# Nanobody substitutions against a Lar family protein

The target is a bacterial restriction alleviation protein of the Lar family, and the binder is a 118-residue nanobody. All structures and binding effects here come from computation, not measurement.

Target sequence: MLNKSSSFMCPVCGYPDLNEAPYDSFGCATYSICPCCGTEFGYDDSEVSHSVLREKWVNGGMKWWSEYLPSSTNWNPVRQLEEAGLASGK

Starting nanobody: EVQLVESGGGVVQPGGSLRLSCAASGFTFRLSYMAWYRQAAGIERELIASIDHRGSTEYVDSVKGRFTISRDNSENTMYLQMNSLRAEDTGLYYCARLRPLLGEAGYWGQGTLVTVSS

The predicted pose of the binder on its target:
């Protein structure tokens, strides 16, 4: 059963299949955690921008964070950033 | 509401041991990065040990081999076993929740005092 209404993009790493939105319709953080970069929305991003967090994740080697939800076999973090419009030449 | 509550501090002679506990609530503990910091008088807090969500640990050289950080995800509790204590280990010990990408603490406990004196 597919539920496309629950698919959201991570504003840090561009991961396209979040099960919960980072922020609700009122703009409040949901404290959900991206399985790709490990960002908890409302905690990790409370005092810095998503672009700062992205830069740190990229410089740390774009590692897949979750132990419990493995990445797909075709996962490519550079392509993920490009497709999300978040590509960084930095 | 995030809460971190340290316990287990006290007065101990050099060479002695103490075990600190940090009871955590208000966040998903098993997915968190956690750390112990200490603060001696007149000095900024220093990171001494950290443990990631996978259980992987890091230590500063001054405590390596003497201190052991661990976590019990079923009890939402982090521990610091401190052996072979020295006078320079005296200070306030803080439980902290780290922000992994930034490498800094986002939340702190109130601290528990450890005094190593003869």
């Amino acid at each position: 059963m597919l539920n496309k209404s629950s698919s959201f993009m991570c504003p840090v790493c561009g991961y396209p299949d979040l099960n919960e939105a980072p922020y609700d319709s009122f703009g409040c953080a949901t404290y959900s955690i991206c399985p790709c970069c490990g960002t908890e929305f409302g905690y990790d991003d409370s005092e810095v921008s998503h672009s700062v967090l992205r830069e740190k994740w990229v410089n740390g080697g774009m590692k897949w964070w979750s132990e419990y939800l493995p990445s797909s076999t075709n996962w490519n973090p550079v392509r993920q950033l490009e497709e999300a419009g978040l590509a960084s030449g930095k | 509401e995030v809460q971190l509550v340290e316990s287990g501090g006290g007065v101990v002679q050099p060479g002695g041991s103490l075990r600190l506990s940090c009871a955590a609530s208000g966040f998903t503990f098993r997915l968190s990065y956690m750390a112990w910091y200490r603060q001696a008088a007149g000095i900024e807090r220093e990171l001494i040990a950290s443990i990631d969500h996978r259980g992987s640990t890091e230590y500063v050289d001054s405590v390596k081999g003497r201190f052991t950080i661990s976590r019990d995800n079923s009890e939402n509790t982090m521990y610091l076993q401190m052996n072979s204590l020295r006078a320079e280990d005296t200070g306030l010990y803080y439980c902290a929740r780290l922000r992994p990408l930034l490498g800094e603490a986002g939340y702190w406990g109130q601290g528990t005092l450890v005094t190593v004196s003869s």

The target's site combines aromatic loop residues (Y43, W65, Y68), acidic groups (E40, D44, E67) and a helical face (L53, K56, W57). Numbering is sequential along each chain rather than by antibody convention. Each variant is made from and compared with the parent, the best design so far.

## R30→G

Binder R30, in CDR1, only grazes target Y68. R30→G is predicted to have essentially no effect on binding. Glycine makes no lasting contact, and the arginine probably adds little. The parent stays.

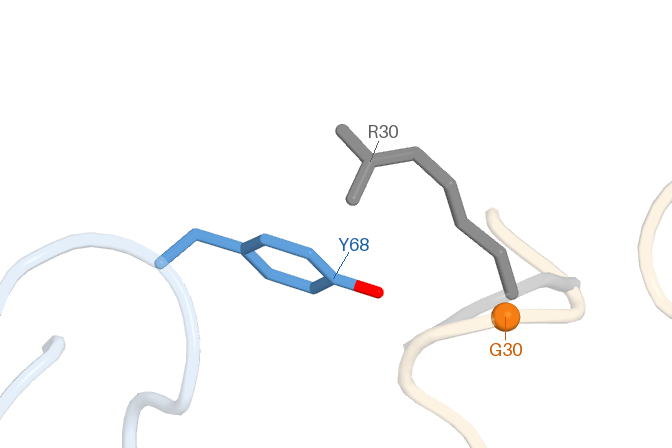
R30→G beside target Y68, with the old side chain gray, the new orange and target residues blue. Each close-up shows one of several predicted models, with close polar atoms joined by dashes; the text follows the consensus of the predictions, so the two can differ.

## P100→L

Binder P100, in CDR3, brushes target D44. Were the binder to take on P100→L, the expected result would be an improvement in binding. Leucine rests against target G38 and W65, and its backbone hydrogen-bonds to D44, while binder L98 loses its backbone bond to target Y43. The added nonpolar contact likely explains the gain. This becomes the parent.

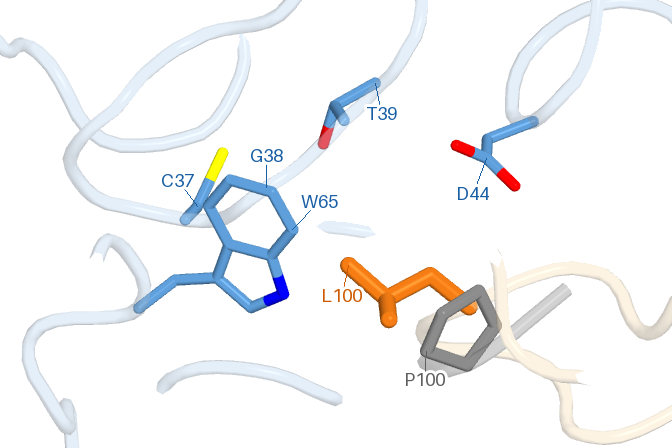
P100→L with target G38, D44 and W65.

## L101→Q and Y107→M

In CDR3, L101 lies against target L53 and W57, and Y107 against target Y43. This variant is predicted to leave the binder less able to bind. Glutamine hydrogen-bonds to the target's C37 backbone and meets K56 and W57, but leaves L53; methionine still reaches Y43. Losing a hydrophobic leucine, an aromatic ring or both may outweigh the new bond. Neither substitution is kept.

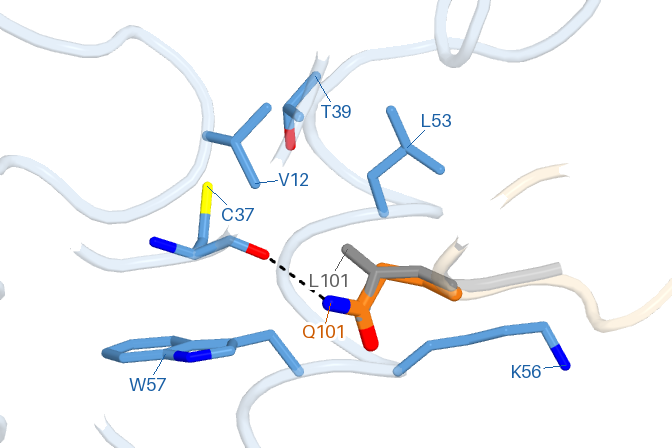
L101→Q with target C37, L53, K56 and W57.

## R97→W and G106→Y

In CDR3, R97 forms a salt bridge with target E40 and holds Y43 through packing and a backbone hydrogen bond. Binder G106 skims Y43. In the presence of both substitutions, modelled binding appears greatly diminished. No reliable complex emerges. Lost charge pairing or crowding by the rings could be responsible, and the parent stays.

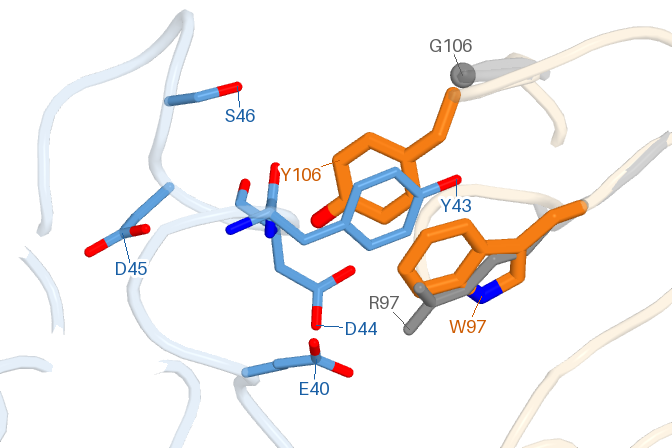
R97→W and G106→Y overlaid on the parent's pose, near target E40 and Y43.

## L31→I and R97→L

L31, in CDR1, nestles among target I33, W65 and Y68, while binder R97 pairs with target E40. With these substitutions, the computed association seems to deteriorate sharply. The binder's placement is uncertain, and the pair is dropped. The missing salt bridge is again a suspect, though isoleucine's branching may also fit poorly.

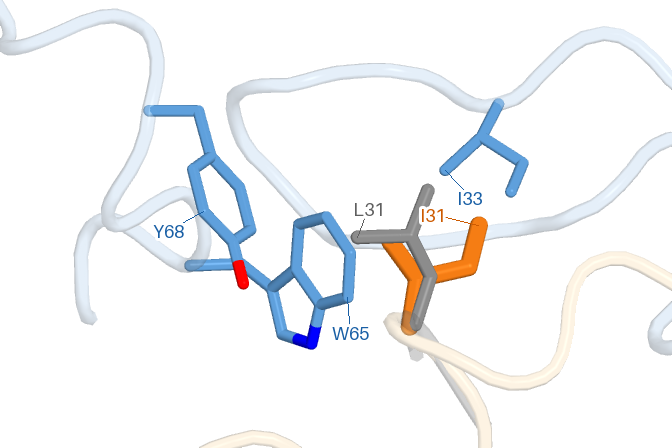
L31→I overlaid on the parent's pose, among target I33, W65 and Y68.

## R30→K and L102→D

Binder R30 grazes target Y68, and L102, in CDR3, covers target V48, L53 and K56. The pair is predicted to weaken binding greatly and is discarded. No dependable pose results. Lysine is a mild change, so the likelier cost is aspartate's charge against a largely nonpolar patch.

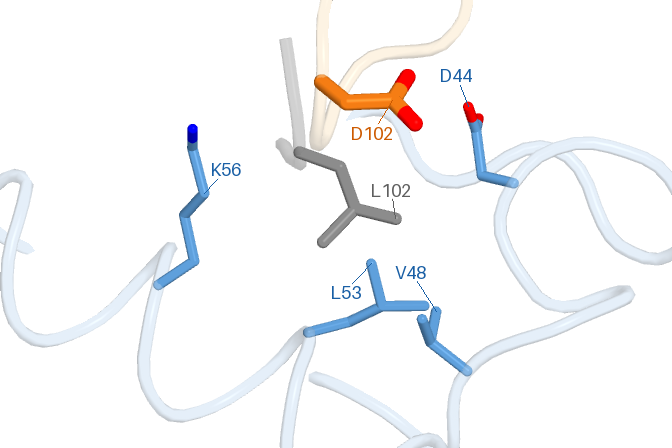
L102→D with target V48, L53 and K56.

## R97→M

Binder R97, the partner of target E40 and Y43, now changes alone. Were the binder to take on R97→M, the expected result would be a large loss of binding. The model finds no convincing arrangement. Methionine is long and flexible but uncharged, which suggests that pairing with E40 matters, consistent with the tryptophan and leucine variants. R97 stays.

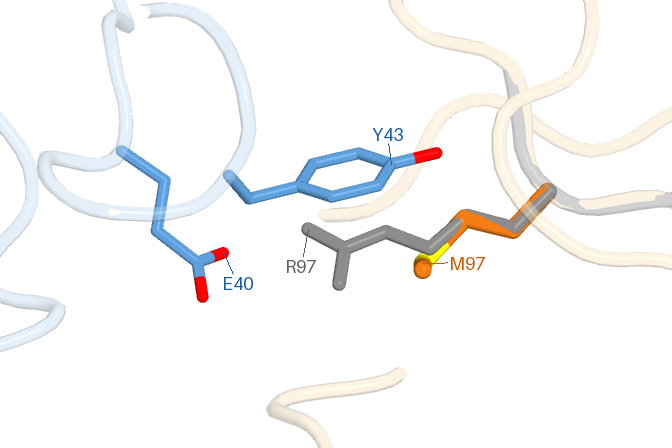
R97→M overlaid on the parent's pose, beside target E40 and Y43.

## R30→F and G106→F

Binder R30 and G106 make only glancing contact with target Y68 and Y43, respectively. This variant is predicted to leave the binder far less able to bind. Its pose is unresolved, and it is dropped. Both variants with a ring at 106 fare badly, so CDR3 may need glycine's small size or flexibility, though neither isolates that position.

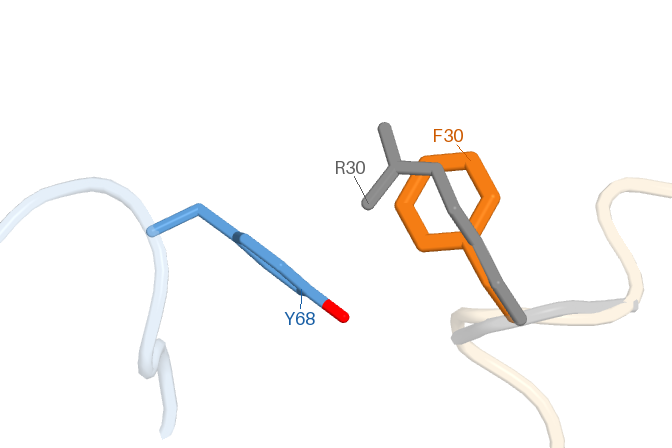
R30→F overlaid on the parent's pose, beside target Y68.

## R30→G and H53→R

Binder R30 brushes target Y68, while H53, in CDR2, leans on target W65 and hydrogen-bonds to its backbone and side chain. In the presence of this pair, predicted binding appears enhanced. G30 has no steady partner, and R53 keeps the packing and backbone bond. Binder G106 gains a backbone bond to target Y43, but binder L31 leaves target I33 and binder R54 loses its bond to the W65 backbone.

These contacts do not clearly explain the gain. The earlier neutral result for R30→G points tentatively to H53→R. Both enter the new parent.

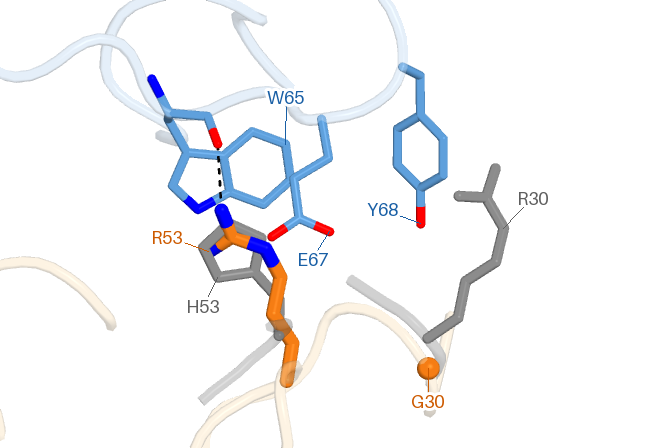
H53→R and R30→G with target W65, E67 and Y68.

## L100→S

Binder L100 sits against target G38 and W65, with a backbone bond to D44. With L100→S, the modelled association seems to deteriorate severely. Serine preserves the bond but loses the packing, implying that leucine's value lies in its nonpolar side chain. L100 stays.

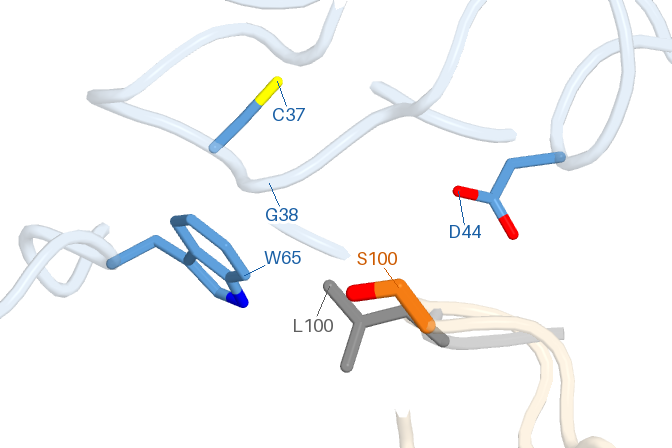
L100→S with target G38, D44 and W65.

## R53→H and L100→N

Binder R53 and L100 both touch target W65, and L100 also engages G38 and D44. Together, the substitutions are predicted to weaken binding greatly, and neither is kept. No trustworthy pose is available. Histidine served in earlier parents, so the polar asparagine is the stronger suspect.

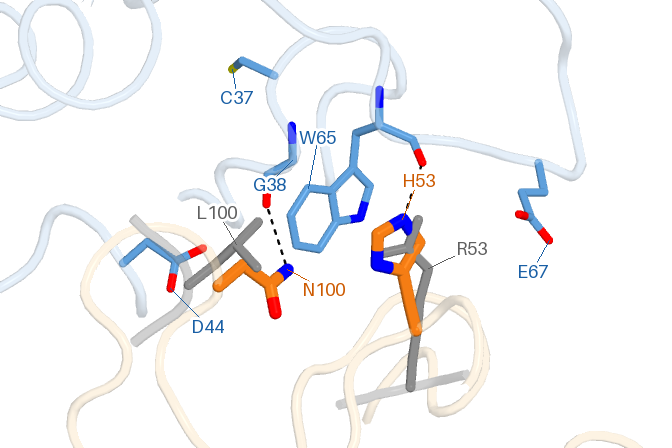
L100→N and R53→H with target G38, D44, W65 and E67.

## R53→Y and R99→H

Binder R53 contacts target W65 and bonds to its backbone. R99, in CDR3, lies along target Y43 and D44, hydrogen-bonding to S46 and the Y43 backbone. Were the binder to take on both substitutions, the expected result would be improved binding.

Tyrosine packs against target W65 and Y68 and hydrogen-bonds to the backbones of W65 and E67. Histidine rests on target Y43 and bonds to D44. Binder L31 regains target I33, and binder L98 recovers its backbone bond to Y43, while L100 and G106 lose theirs to the target. Tyrosine's ring and hydroxyl plausibly suit this aromatic loop, but the two substitutions cannot be credited separately. This becomes the parent.

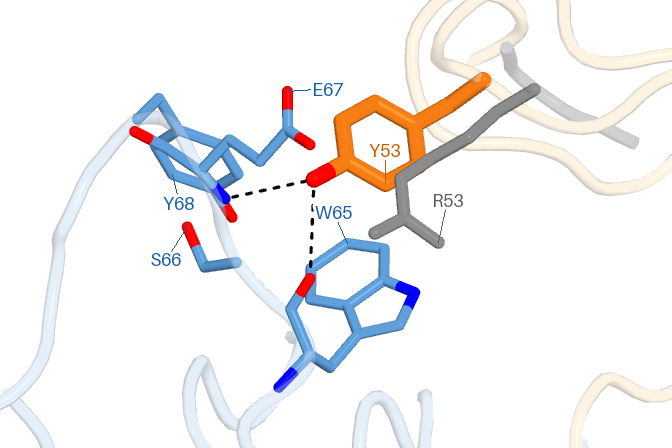
R53→Y with target W65, E67 and Y68.

## H99→V and L100→K

Binder H99 engages target Y43 and D44, and its neighbor L100 covers target G38 and W65. This variant is predicted to leave the binder much less able to bind. It settles into no clear pose and is dropped. Valine's side chain cannot hydrogen-bond, and lysine brings charge to a nonpolar contact; either could be costly.

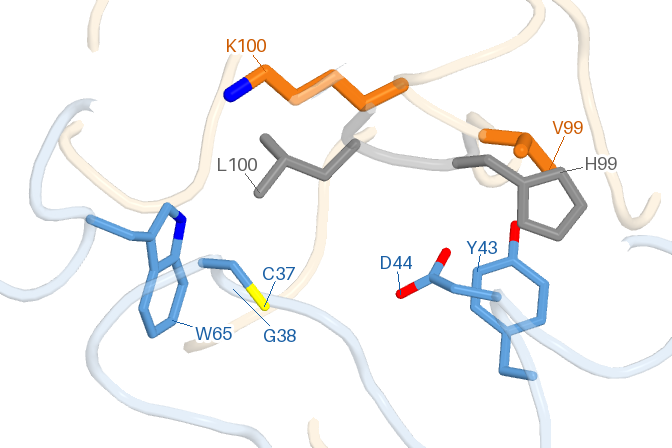
L100→K and H99→V overlaid on the parent's pose, near target G38, Y43, D44 and W65.

## Y53→R and L98→I

Binder Y53 spans target W65, E67 and Y68, while L98, in CDR3, makes a backbone bond to target Y43. In the presence of these substitutions, computed binding appears severely diminished. The geometry is uncertain, and the parent stays. Arginine was tolerated before, so isoleucine may distort CDR3, or tyrosine may matter more alongside H99.

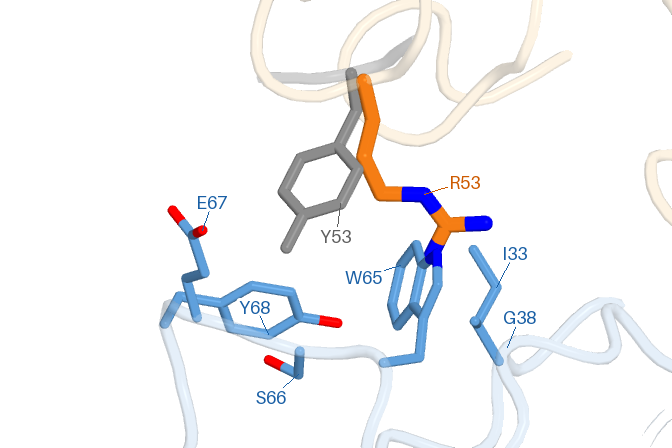
Y53→R overlaid on the parent's pose, near target W65, E67 and Y68.

## Y53→H and L100→N

Binder Y53 and L100 share target W65, also packing against Y68 and G38, respectively. With this pair, the predicted association seems to deteriorate sharply. Histidine keeps W65 but loses target E67 and Y68. Asparagine trades packing for hydrogen bonds to target G38 and D44. Binder R54 gains a bond to the W65 backbone, and binder H99 packs against D44. These additions apparently cannot replace the lost contacts, and the parent stays.

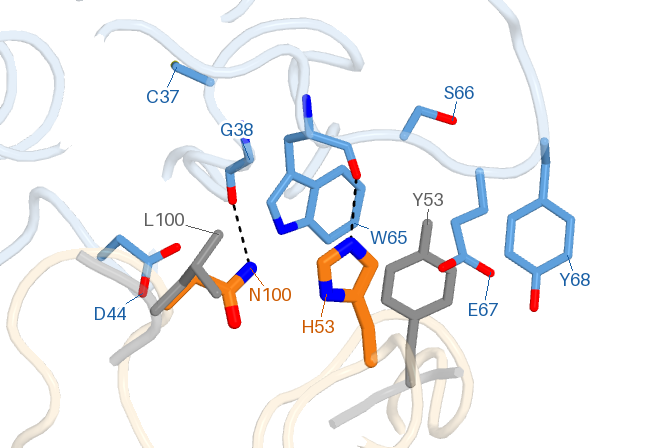
Y53→H and L100→N with target G38, D44, W65, E67 and Y68.

## R54→Y and L100→R

R54, in CDR2, forms a salt bridge with target E67, while binder L100 meets target G38 and W65. The pair is predicted to weaken binding greatly. Tyrosine touches E67 without pairing charges, and arginine retains only W65. Binder Y53 gains packing on E67 but loses its bond to the W65 backbone. Both the lost salt bridge and a poorer fit at 100 may contribute. Neither substitution is kept.

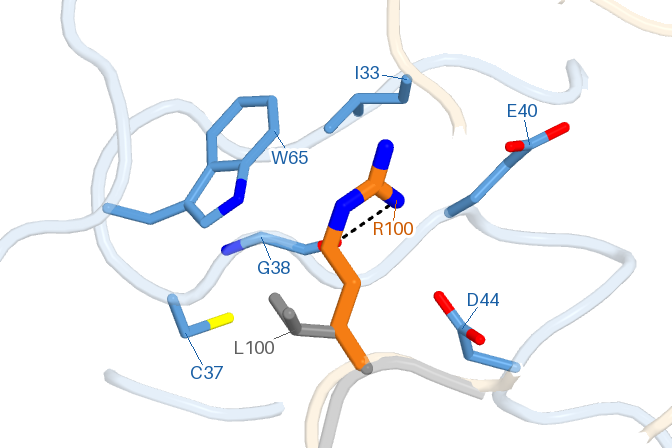
L100→R with target G38, E40, D44 and W65.

## Y53→H and L100→P

Binder Y53 and L100, both against target W65, revert to their starting identities. Were the binder to take on both, the expected result would be a large loss of binding. No firm pose emerges, plausibly because the packing around W65 is stripped back. The parent stays.

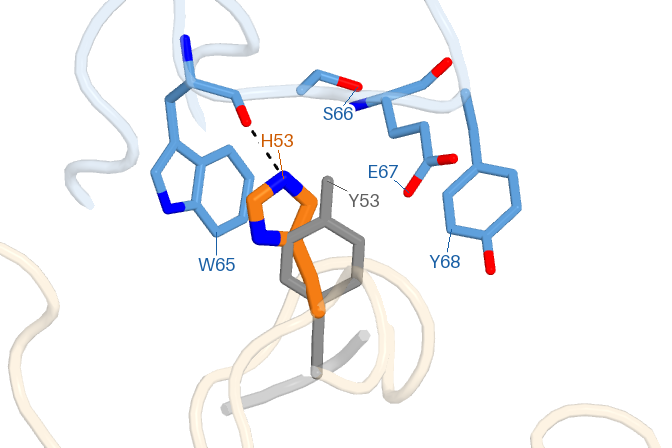
Y53→H with target W65, E67 and Y68.

## H99→W

Binder H99 rests on target Y43 and hydrogen-bonds to D44. The H99→W variant is predicted to leave the binder far less able to bind. It cannot be placed reliably and is dropped. Arginine and histidine both fit here, so tryptophan's broad, rigid ring may be the wrong shape.

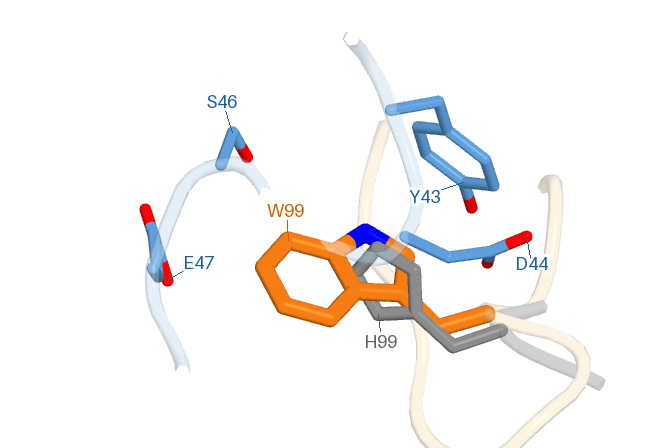
H99→W overlaid on the parent's pose, near target Y43, D44, S46 and E47.

## The resulting design

The best design carries R30→G, H53→Y, R99→H and P100→L. It is predicted to bind far better than the start, with a confidently modelled interface.

Final nanobody: EVQLVESGGGVVQPGGSLRLSCAASGFTFGLSYMAWYRQAAGIERELIASIDYRGSTEYVDSVKGRFTISRDNSENTMYLQMNSLRAEDTGLYYCARLHLLLGEAGYWGQGTLVTVSS

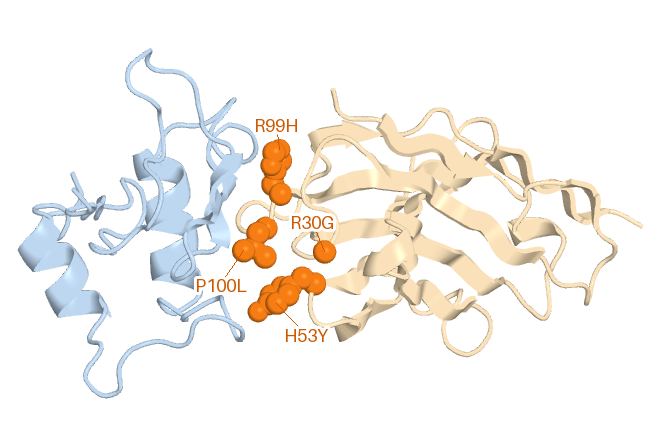
The whole final complex, with the target pale blue, the binder pale orange and side chains that differ from the start as orange spheres.

## What this target wants

The predictions favor a CDR3 that combines charge pairing with nonpolar packing. Single substitutions give the clearest support to binder R97, opposite target E40, and binder L100, against target G38 and W65. Binder L101 and L102 cover the target's helical face, while H99, Y107 and the L98 backbone gather around target Y43.

At the target's W65 to Y68 loop, the favored binder offers a nonpolar L31, a hydrogen-bonding aromatic ring at 53 and a positive R54 for target E67, though this evidence comes from paired substitutions. Binder position 30 appears to need no side chain.

The predictions argue against removing the charge at binder position 97, placing polar or charged residues at 100, or putting tryptophan at 99. Less certainly, they disfavor polar residues at 101 and 102 and rings at 106. Extra hydrogen bonds do not appear to make up for lost hydrophobic contact.